# A nanobody against a LuxR-family regulatory protein

The starting design is a nanobody that sits over a short loop, and the neighbouring helices, of a LuxR-family regulatory protein from Flavobacteriales. Every structure and outcome here comes from prediction, not measurement.

Target sequence: MSPSIAYKTLKLLRNPQEFHLKKCHENIKLSSREIEVLEQLSRGLNYNIIALNLFLSPSTIRKHIENIYTKLKVHNKLEAIEKAKTNRII

Starting nanobody: QVQLVESGGGLVQAGDSLRLSCAASGRTDSLRNMGWFRQAPGKERERVASIFVKDGDTDYADSVKGRFTISRDNAKRTLYLQMNTLKPEDTAVYYCAANTLGGTRYWGQGTQVTVSS

This is the structural model for those sequences.
């Protein structure tokens, strides 16, 4: 990779405003709580630990995860994490 | 480095209202969640209500929905629990709690709420 190409790549990664101008892949709006749940899922935490960390019941965590999957149009945790990172949600 | 101090507990009659306060002091800028927990004699501690500091989103245990309201005054760094239509089964020690992003959890000393029939 030439130095010029590597430099432009690093600049783009360090300048989110330029990346943002390339525009969102989807118009997804997760709540702040849903984002926190998804961040903890991405760390490999199970429902009970996430519930404890967020002062919620495990059933509430399940409902949030279901809503996250619906909003992201995905079917499992791996897809949800990947799509959220692609859309810079997490 | 966070201290939580509850107040407002007492003896009341069924149907009465009571408001609990929790004053937070110290390094409160790192707090993510705050909440109220309670423990009745012979029972495990249970979550009553919680609030997400970032956006004020709230969550309630089913047993208190519609009767209790959690709120926070950011300027005074105070958490409140408004308890309406109190029942004898609400009798417990009520604890203020908070946590940080890193998982550190803080507890207050607890305040007794006793509801007589």

Numbering runs sequentially along each chain and follows no antibody scheme. The target's loop residue F55 lies among binder residues N33, F37, R47, S50, A97, N99 and R105, while binder R47 and D59 pack against target L56. On the adjacent helix, binder F52 rests on target S32 and R33, and binder R32 forms a salt bridge with target E36. All substitutions are in the binder, each made on the best design so far and compared with it.

## CDR1 and CDR3 around the target loop

Trial 1 is N33D, in CDR1, where the asparagine hydrogen-bonds to target R33 and packs against target L54 and F55. The predicted interaction benefits, and D33 is kept. The aspartate only grazes target N53, L54 and F55, but binder R32 gains a hydrogen bond to the target N53 backbone and packing against target E36 and L54. A negative charge near target R33 plausibly helps, although this model shows no salt bridge between them.

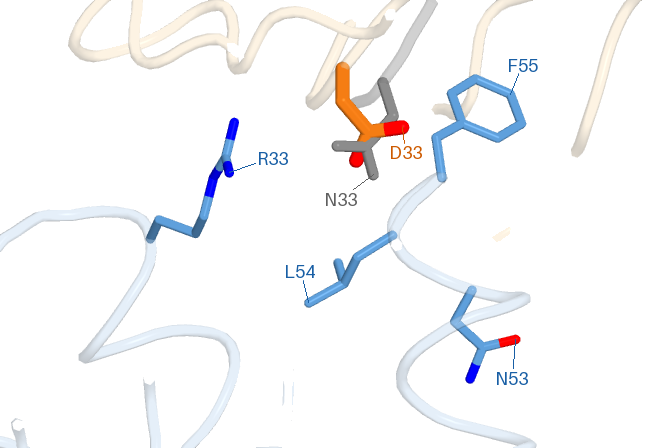
N33D beside target R33, N53, L54 and F55, with the old side chain gray, the new one orange and target residues blue, as in all the close-ups. Throughout, dashed lines are the polar contacts of just the one model drawn; the text counts only contacts that most of the models share.

Trial 2 is R105K, in CDR3. The arginine hydrogen-bonds to the backbone of target L52 and packs on target F55. Carrying lysine, the binder is expected to attach about as firmly, so the best design so far stands. K105 hardly reaches target L52 and N53, while binder D33 picks up a salt bridge to target R33. The arginine's contacts seem dispensable, or are offset by such shifts.

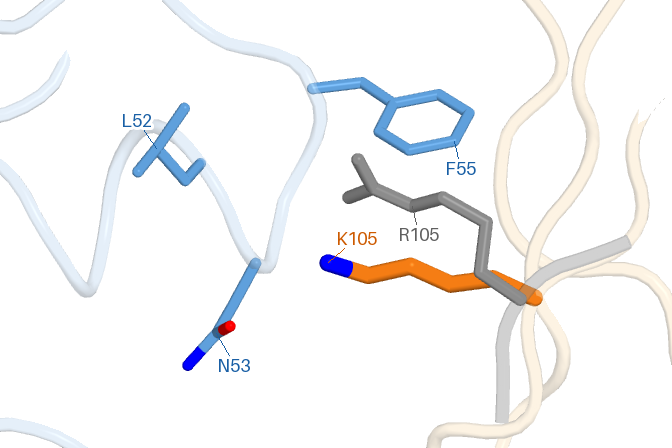
R105K with target L52, N53 and F55.

Trial 3, A97F, enlarges a CDR3 alanine that packs against target F55. The modelled interface is far less stable, and A97 stays. No reliable pose emerges, probably because the new ring needs the space that the target's ring occupies.

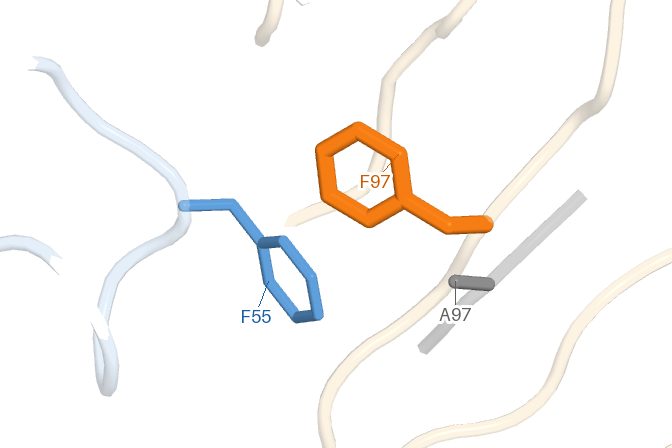
A97F with target F55.

Trial 4 is N99T. This CDR3 asparagine hydrogen-bonds to the target N53 backbone and packs on target F55. Threonine is predicted to make the binder much worse and is dropped. The complex cannot be modelled with confidence. Threonine is polar too, but it is shorter and branched, and may be unable to reach that backbone.

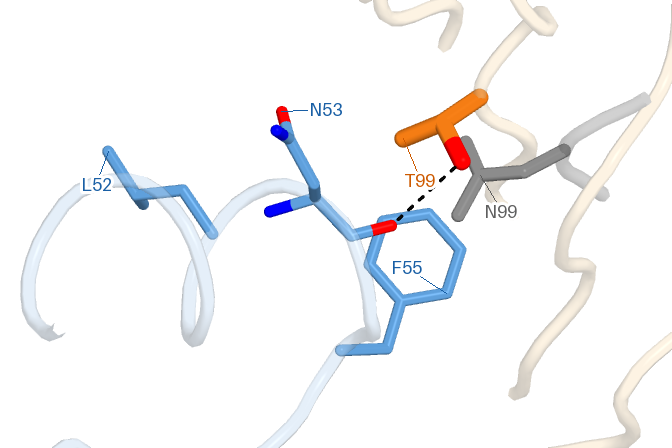
N99T with target L52, N53 and F55.

## The helix bearing target R33 and E36

Trial 5 is F52Y, in CDR2, where the phenylalanine lies against target S32, R33 and E36. The computed interaction benefits, and Y52 joins D33 in the best design so far. Tyrosine keeps the packing and adds a hydrogen bond to target E36, the likely source of the gain, since a hydroxyl suits a ring that ends beside a carboxylate. Binder D33 also now forms a salt bridge with target R33.

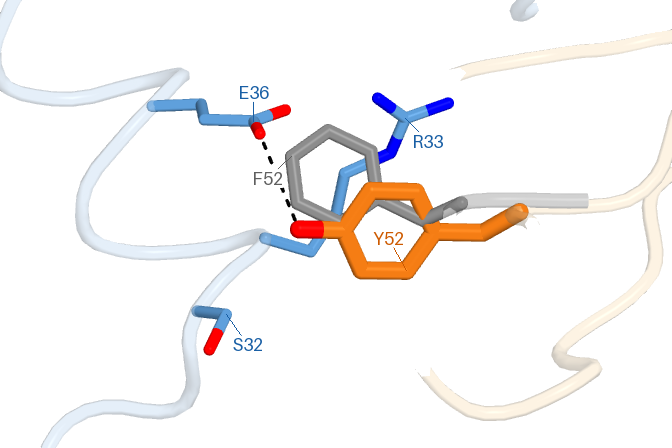
F52Y with target S32, R33 and E36.

Trial 6, D33N, restores the original amide in place of an aspartate that pairs with target R33 and packs on target F55. The binder is expected to hold less firmly, so D33 remains. Asparagine still hydrogen-bonds to target R33 and packs on target L54 and F55, but the salt bridge goes, as does the bond from binder R32 to the target N53 backbone. Aspartate thus comes out ahead with either ring at binder position 52, which argues that its charge matters.

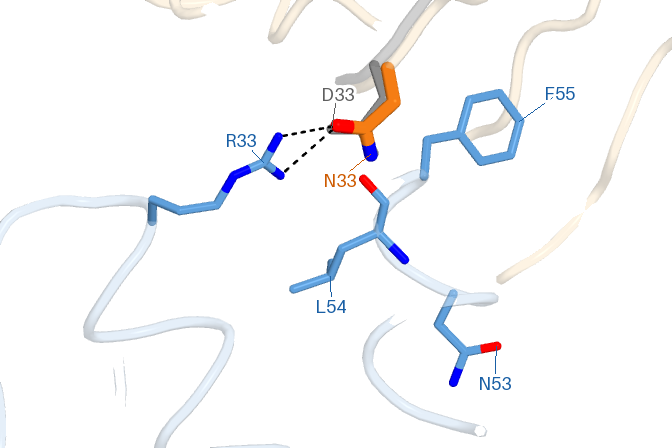
D33N with target R33, N53, L54 and F55.

Trial 7 combines Y52F and R105Y. Binder Y52 packs along the helix and hydrogen-bonds to target E36, while binder R105 contacts target F55 and the backbone of target L52. The modelled interface is less stable, and neither substitution is kept. F52 retains the packing without the hydrogen bond, and Y105 bonds to target N53 and packs on target F55. Trial 5 suggests that losing the hydroxyl could explain the decline, leaving the effect of Y105 itself uncertain.

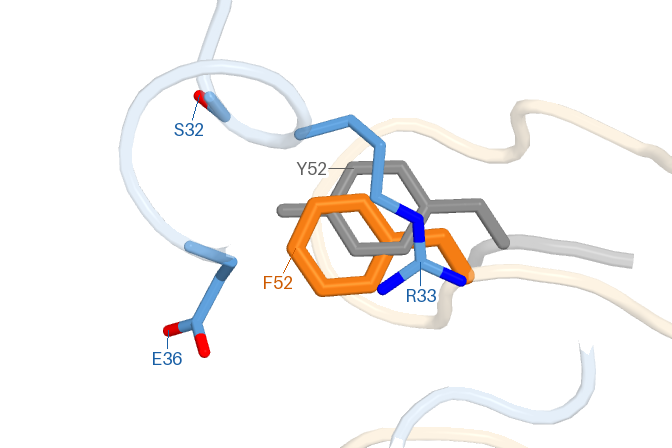
Y52F with target S32, R33 and E36.

## The flanks of the target loop

Trial 8 is D59L, in CDR2. The aspartate packs on target L56 and hydrogen-bonds to target T60 and the backbone of target S57. Predicted binding is far worse, so D59 stays. The variant finds no dependable pose. Leucine might seem a natural partner for target L56, but its side chain cannot form the hydrogen bonds that probably anchor this edge.

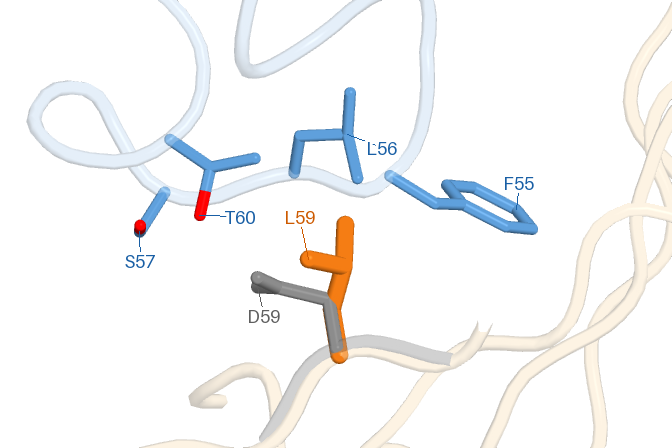
D59L, with the variant laid onto the earlier design's pose beside target F55, L56, S57 and T60.

Trial 9 is R32M, in CDR1. Binder R32 packs on target E36 and bonds to the target N53 backbone, although it also lies close to the like charge of target R33. The predicted interaction suffers, and the arginine is retained. Methionine merely brushes target E36, N53 and L54. The arginine's contacts appear to be worth more than any repulsion costs.

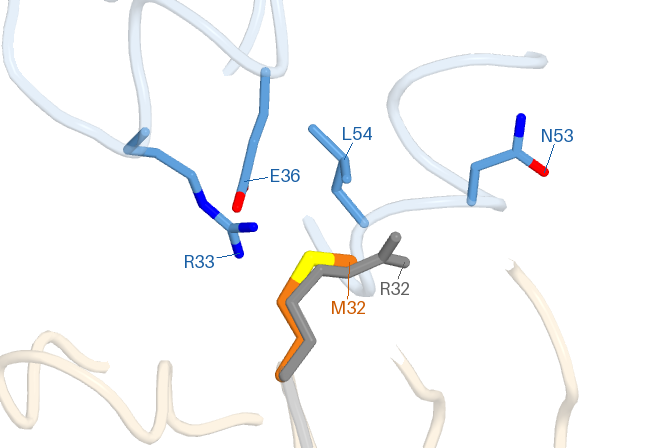
R32M with target R33, E36, N53 and L54.

Trial 10, N99L, returns to the asparagine that touches target F55 and bonds to the target N53 backbone. Carrying leucine, the binder is expected to attach much less firmly, and N99 stays. Leucine still packs on target F55 but loses the hydrogen bond, and a salt bridge from binder R32 to target E36 does not compensate. Taken with threonine, this suggests that the position needs a polar group at just the right reach.

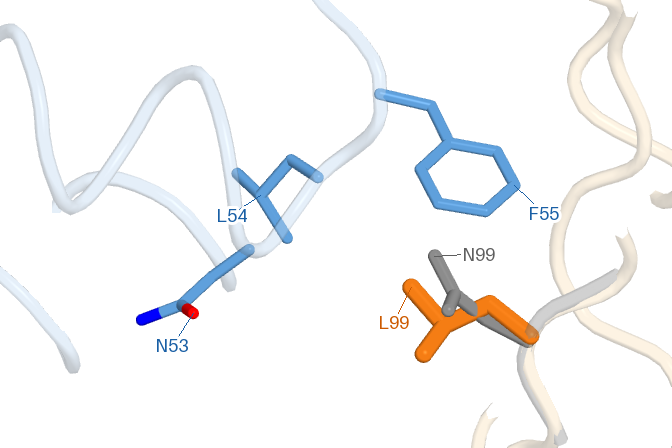
N99L, with the old binder laid onto the new pose beside target N53, L54 and F55.

Trial 11 pairs D59Y with A98W. Binder D59 contacts target L56, S57 and T60, while A98, in CDR3, has only a glancing contact with target F55. The computed interface is far less stable, and both are discarded. There is no trustworthy pose to inspect. Losing the aspartate's hydrogen bonds or crowding from either ring could be responsible, and this trial cannot separate them.

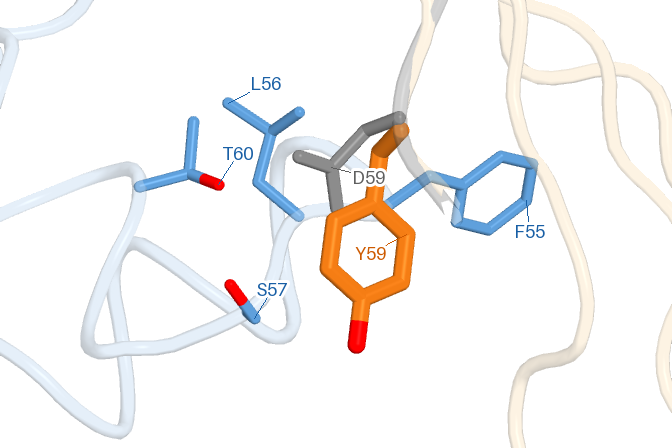
D59Y, with the variant laid onto the earlier design's pose beside target F55, L56, S57 and T60.

## Binder side chains facing target F55 and R33

Trial 12 is G35F, at a CDR1 glycine that lies just within reach of target F55. The substitution is predicted to make binding much worse and is set aside. No convincing complex forms. The absence of a side chain probably leaves room for the target's ring, so a residue with little contact can still shape the site.

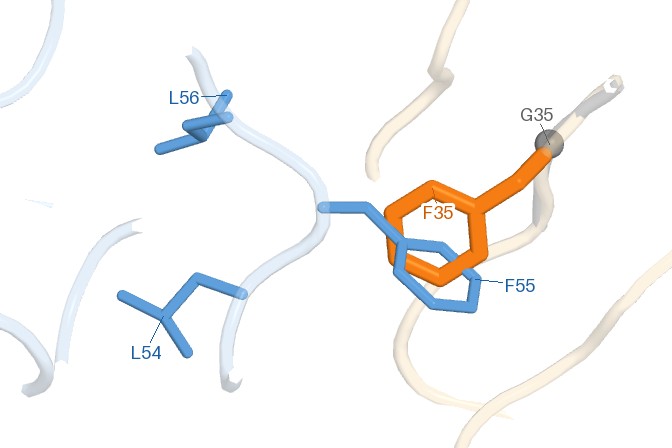
G35F, with the variant laid onto the earlier design's pose beside target L54, F55 and L56.

Trial 13, D33Y, replaces the aspartate that pairs with target R33 and touches target F55. The modelled interaction suffers badly, so D33 is kept. Tyrosine hydrogen-bonds to target E36 and packs on target E36, L54 and F55, and salt bridges appear from binder R32 to target E36 and from binder D57 to target R33. However, the aspartate's salt bridge is gone, along with the bond from binder R32 to the target N53 backbone. The new contacts seem a poor exchange for a compact acid.

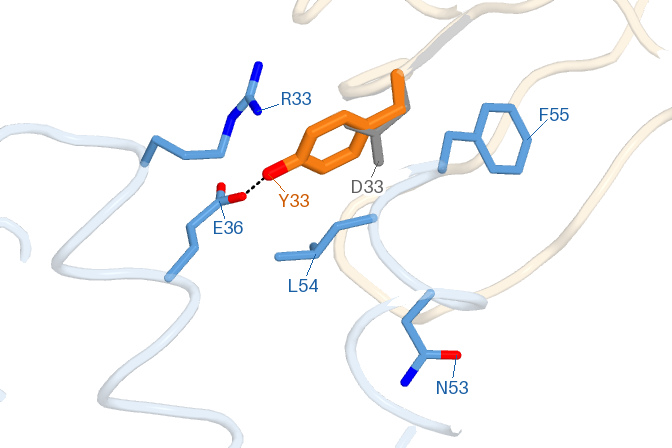
D33Y, with the old binder laid onto the new pose beside target R33, E36, N53, L54 and F55.

Trial 14 is G35R, again at the glycine bordering target F55. The binder is expected to attach far less firmly, and G35 remains. The prediction settles on no clear pose. Since a flexible, charged side chain fares as poorly as an aromatic one, lack of space is the simplest explanation.

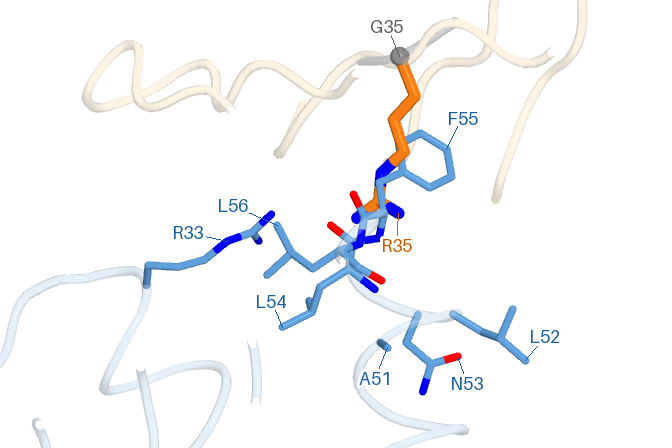
G35R, with the variant laid onto the earlier design's pose beside target R33, A51, L52, N53, L54, F55 and L56.

Trial 15 is Y52N. The tyrosine covers target S32, R33 and E36 and hydrogen-bonds to the last of these. The predicted interface is much less stable, so Y52 stays. The variant cannot be placed reliably. Asparagine can form hydrogen bonds, but it presumably lacks both the reach and the flat packing surface of tyrosine.

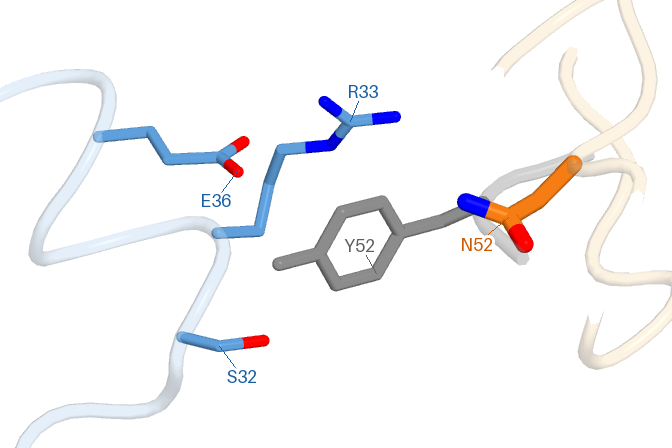
Y52N with target S32, R33 and E36.

Trial 16 is D33W, once more at the aspartate that contacts target R33 and F55. Computed binding is far worse, and the substitution is dropped. Tryptophan yields no credible pose. As with tyrosine, lost charge and added bulk probably both count against it.

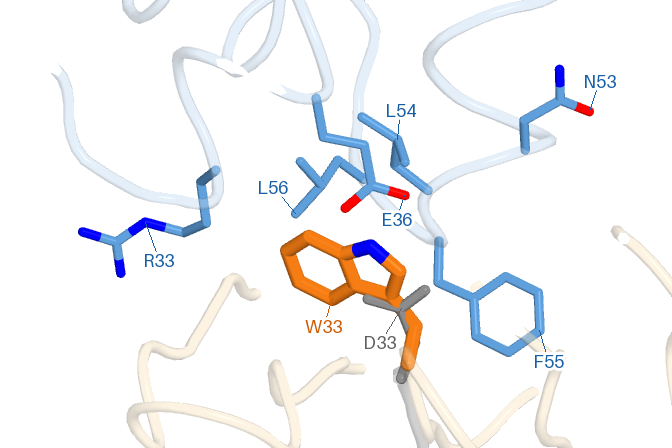
D33W with target R33, E36, N53, L54, F55 and L56.

## The periphery of CDR1 and CDR3

Trial 17 combines M34L in CDR1 with L101R in CDR3. Binder M34 scarcely meets target F55, and L101 makes no consistent contact with the target. The predicted interaction benefits, and both are carried forward alongside D33 and Y52. L34 remains at the margin of target F55, and R101 finds no stable partner. The contacts do not explain the gain, and neither substitution can be credited alone.

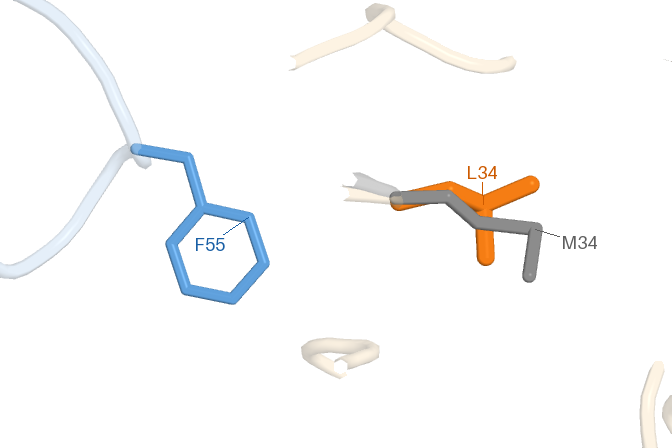
M34L with target F55.

Trial 18, R105E, reverses the charge of the arginine that bonds to the target L52 backbone and packs on target F55. The binder is expected to attach more firmly, and E105 is kept. Glutamate only skims target L52 and F55, but binder R101 now forms a salt bridge with target E39. Replacing a nearby positive charge may help R101 settle there. That would fit lysine, which keeps the charge, making little difference, although lysine was tried before R101 was present.

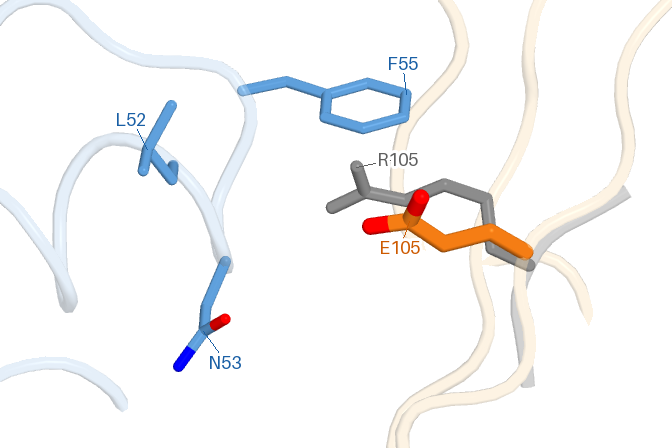
R105E with target L52, N53 and F55.

## What the target wants from a binder

The best design overall carries N33D, M34L, F52Y, L101R and R105E. It is predicted to bind far better than the start, and its interface is modelled with confidence.

Final nanobody: QVQLVESGGGLVQAGDSLRLSCAASGRTDSLRDLGWFRQAPGKERERVASIYVKDGDTDYADSVKGRFTISRDNAKRTLYLQMNTLKPEDTAVYYCAANTRGGTEYWGQGTQVTVSS

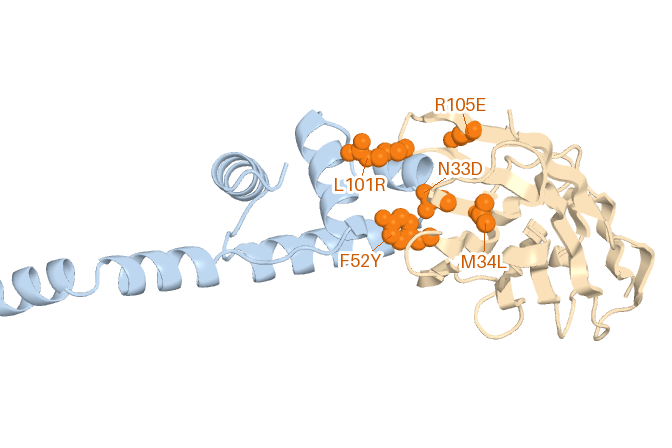
The whole final complex, with the target pale blue, the binder pale orange and the side chains that differ from the start as orange spheres.

The predictions favor an open pocket for target F55, lined by binder F37, R47, S50 and N99, with G35 and A97 kept small. They also favor well-placed polar groups along the target's loop: binder R32 and N99 for the backbone of target N53, and binder D59 for target T60. Binder S50 bonds to the target F55 backbone, though it was never varied.

On the target's helix, the models prefer an aspartate at binder position 33 opposite target R33, and a tyrosine at binder position 52 that both packs and bonds to target E36. At the edge, binder R101 reaches target E39 when accompanied by E105, and L34 comes along with no demonstrated role of its own.

The changes to avoid, by these predictions, are bulk at binder positions 33, 35 and 97, loss of the ring at 52, and greasy replacements for the hydrogen-bonding side chains at 32, 59 and 99.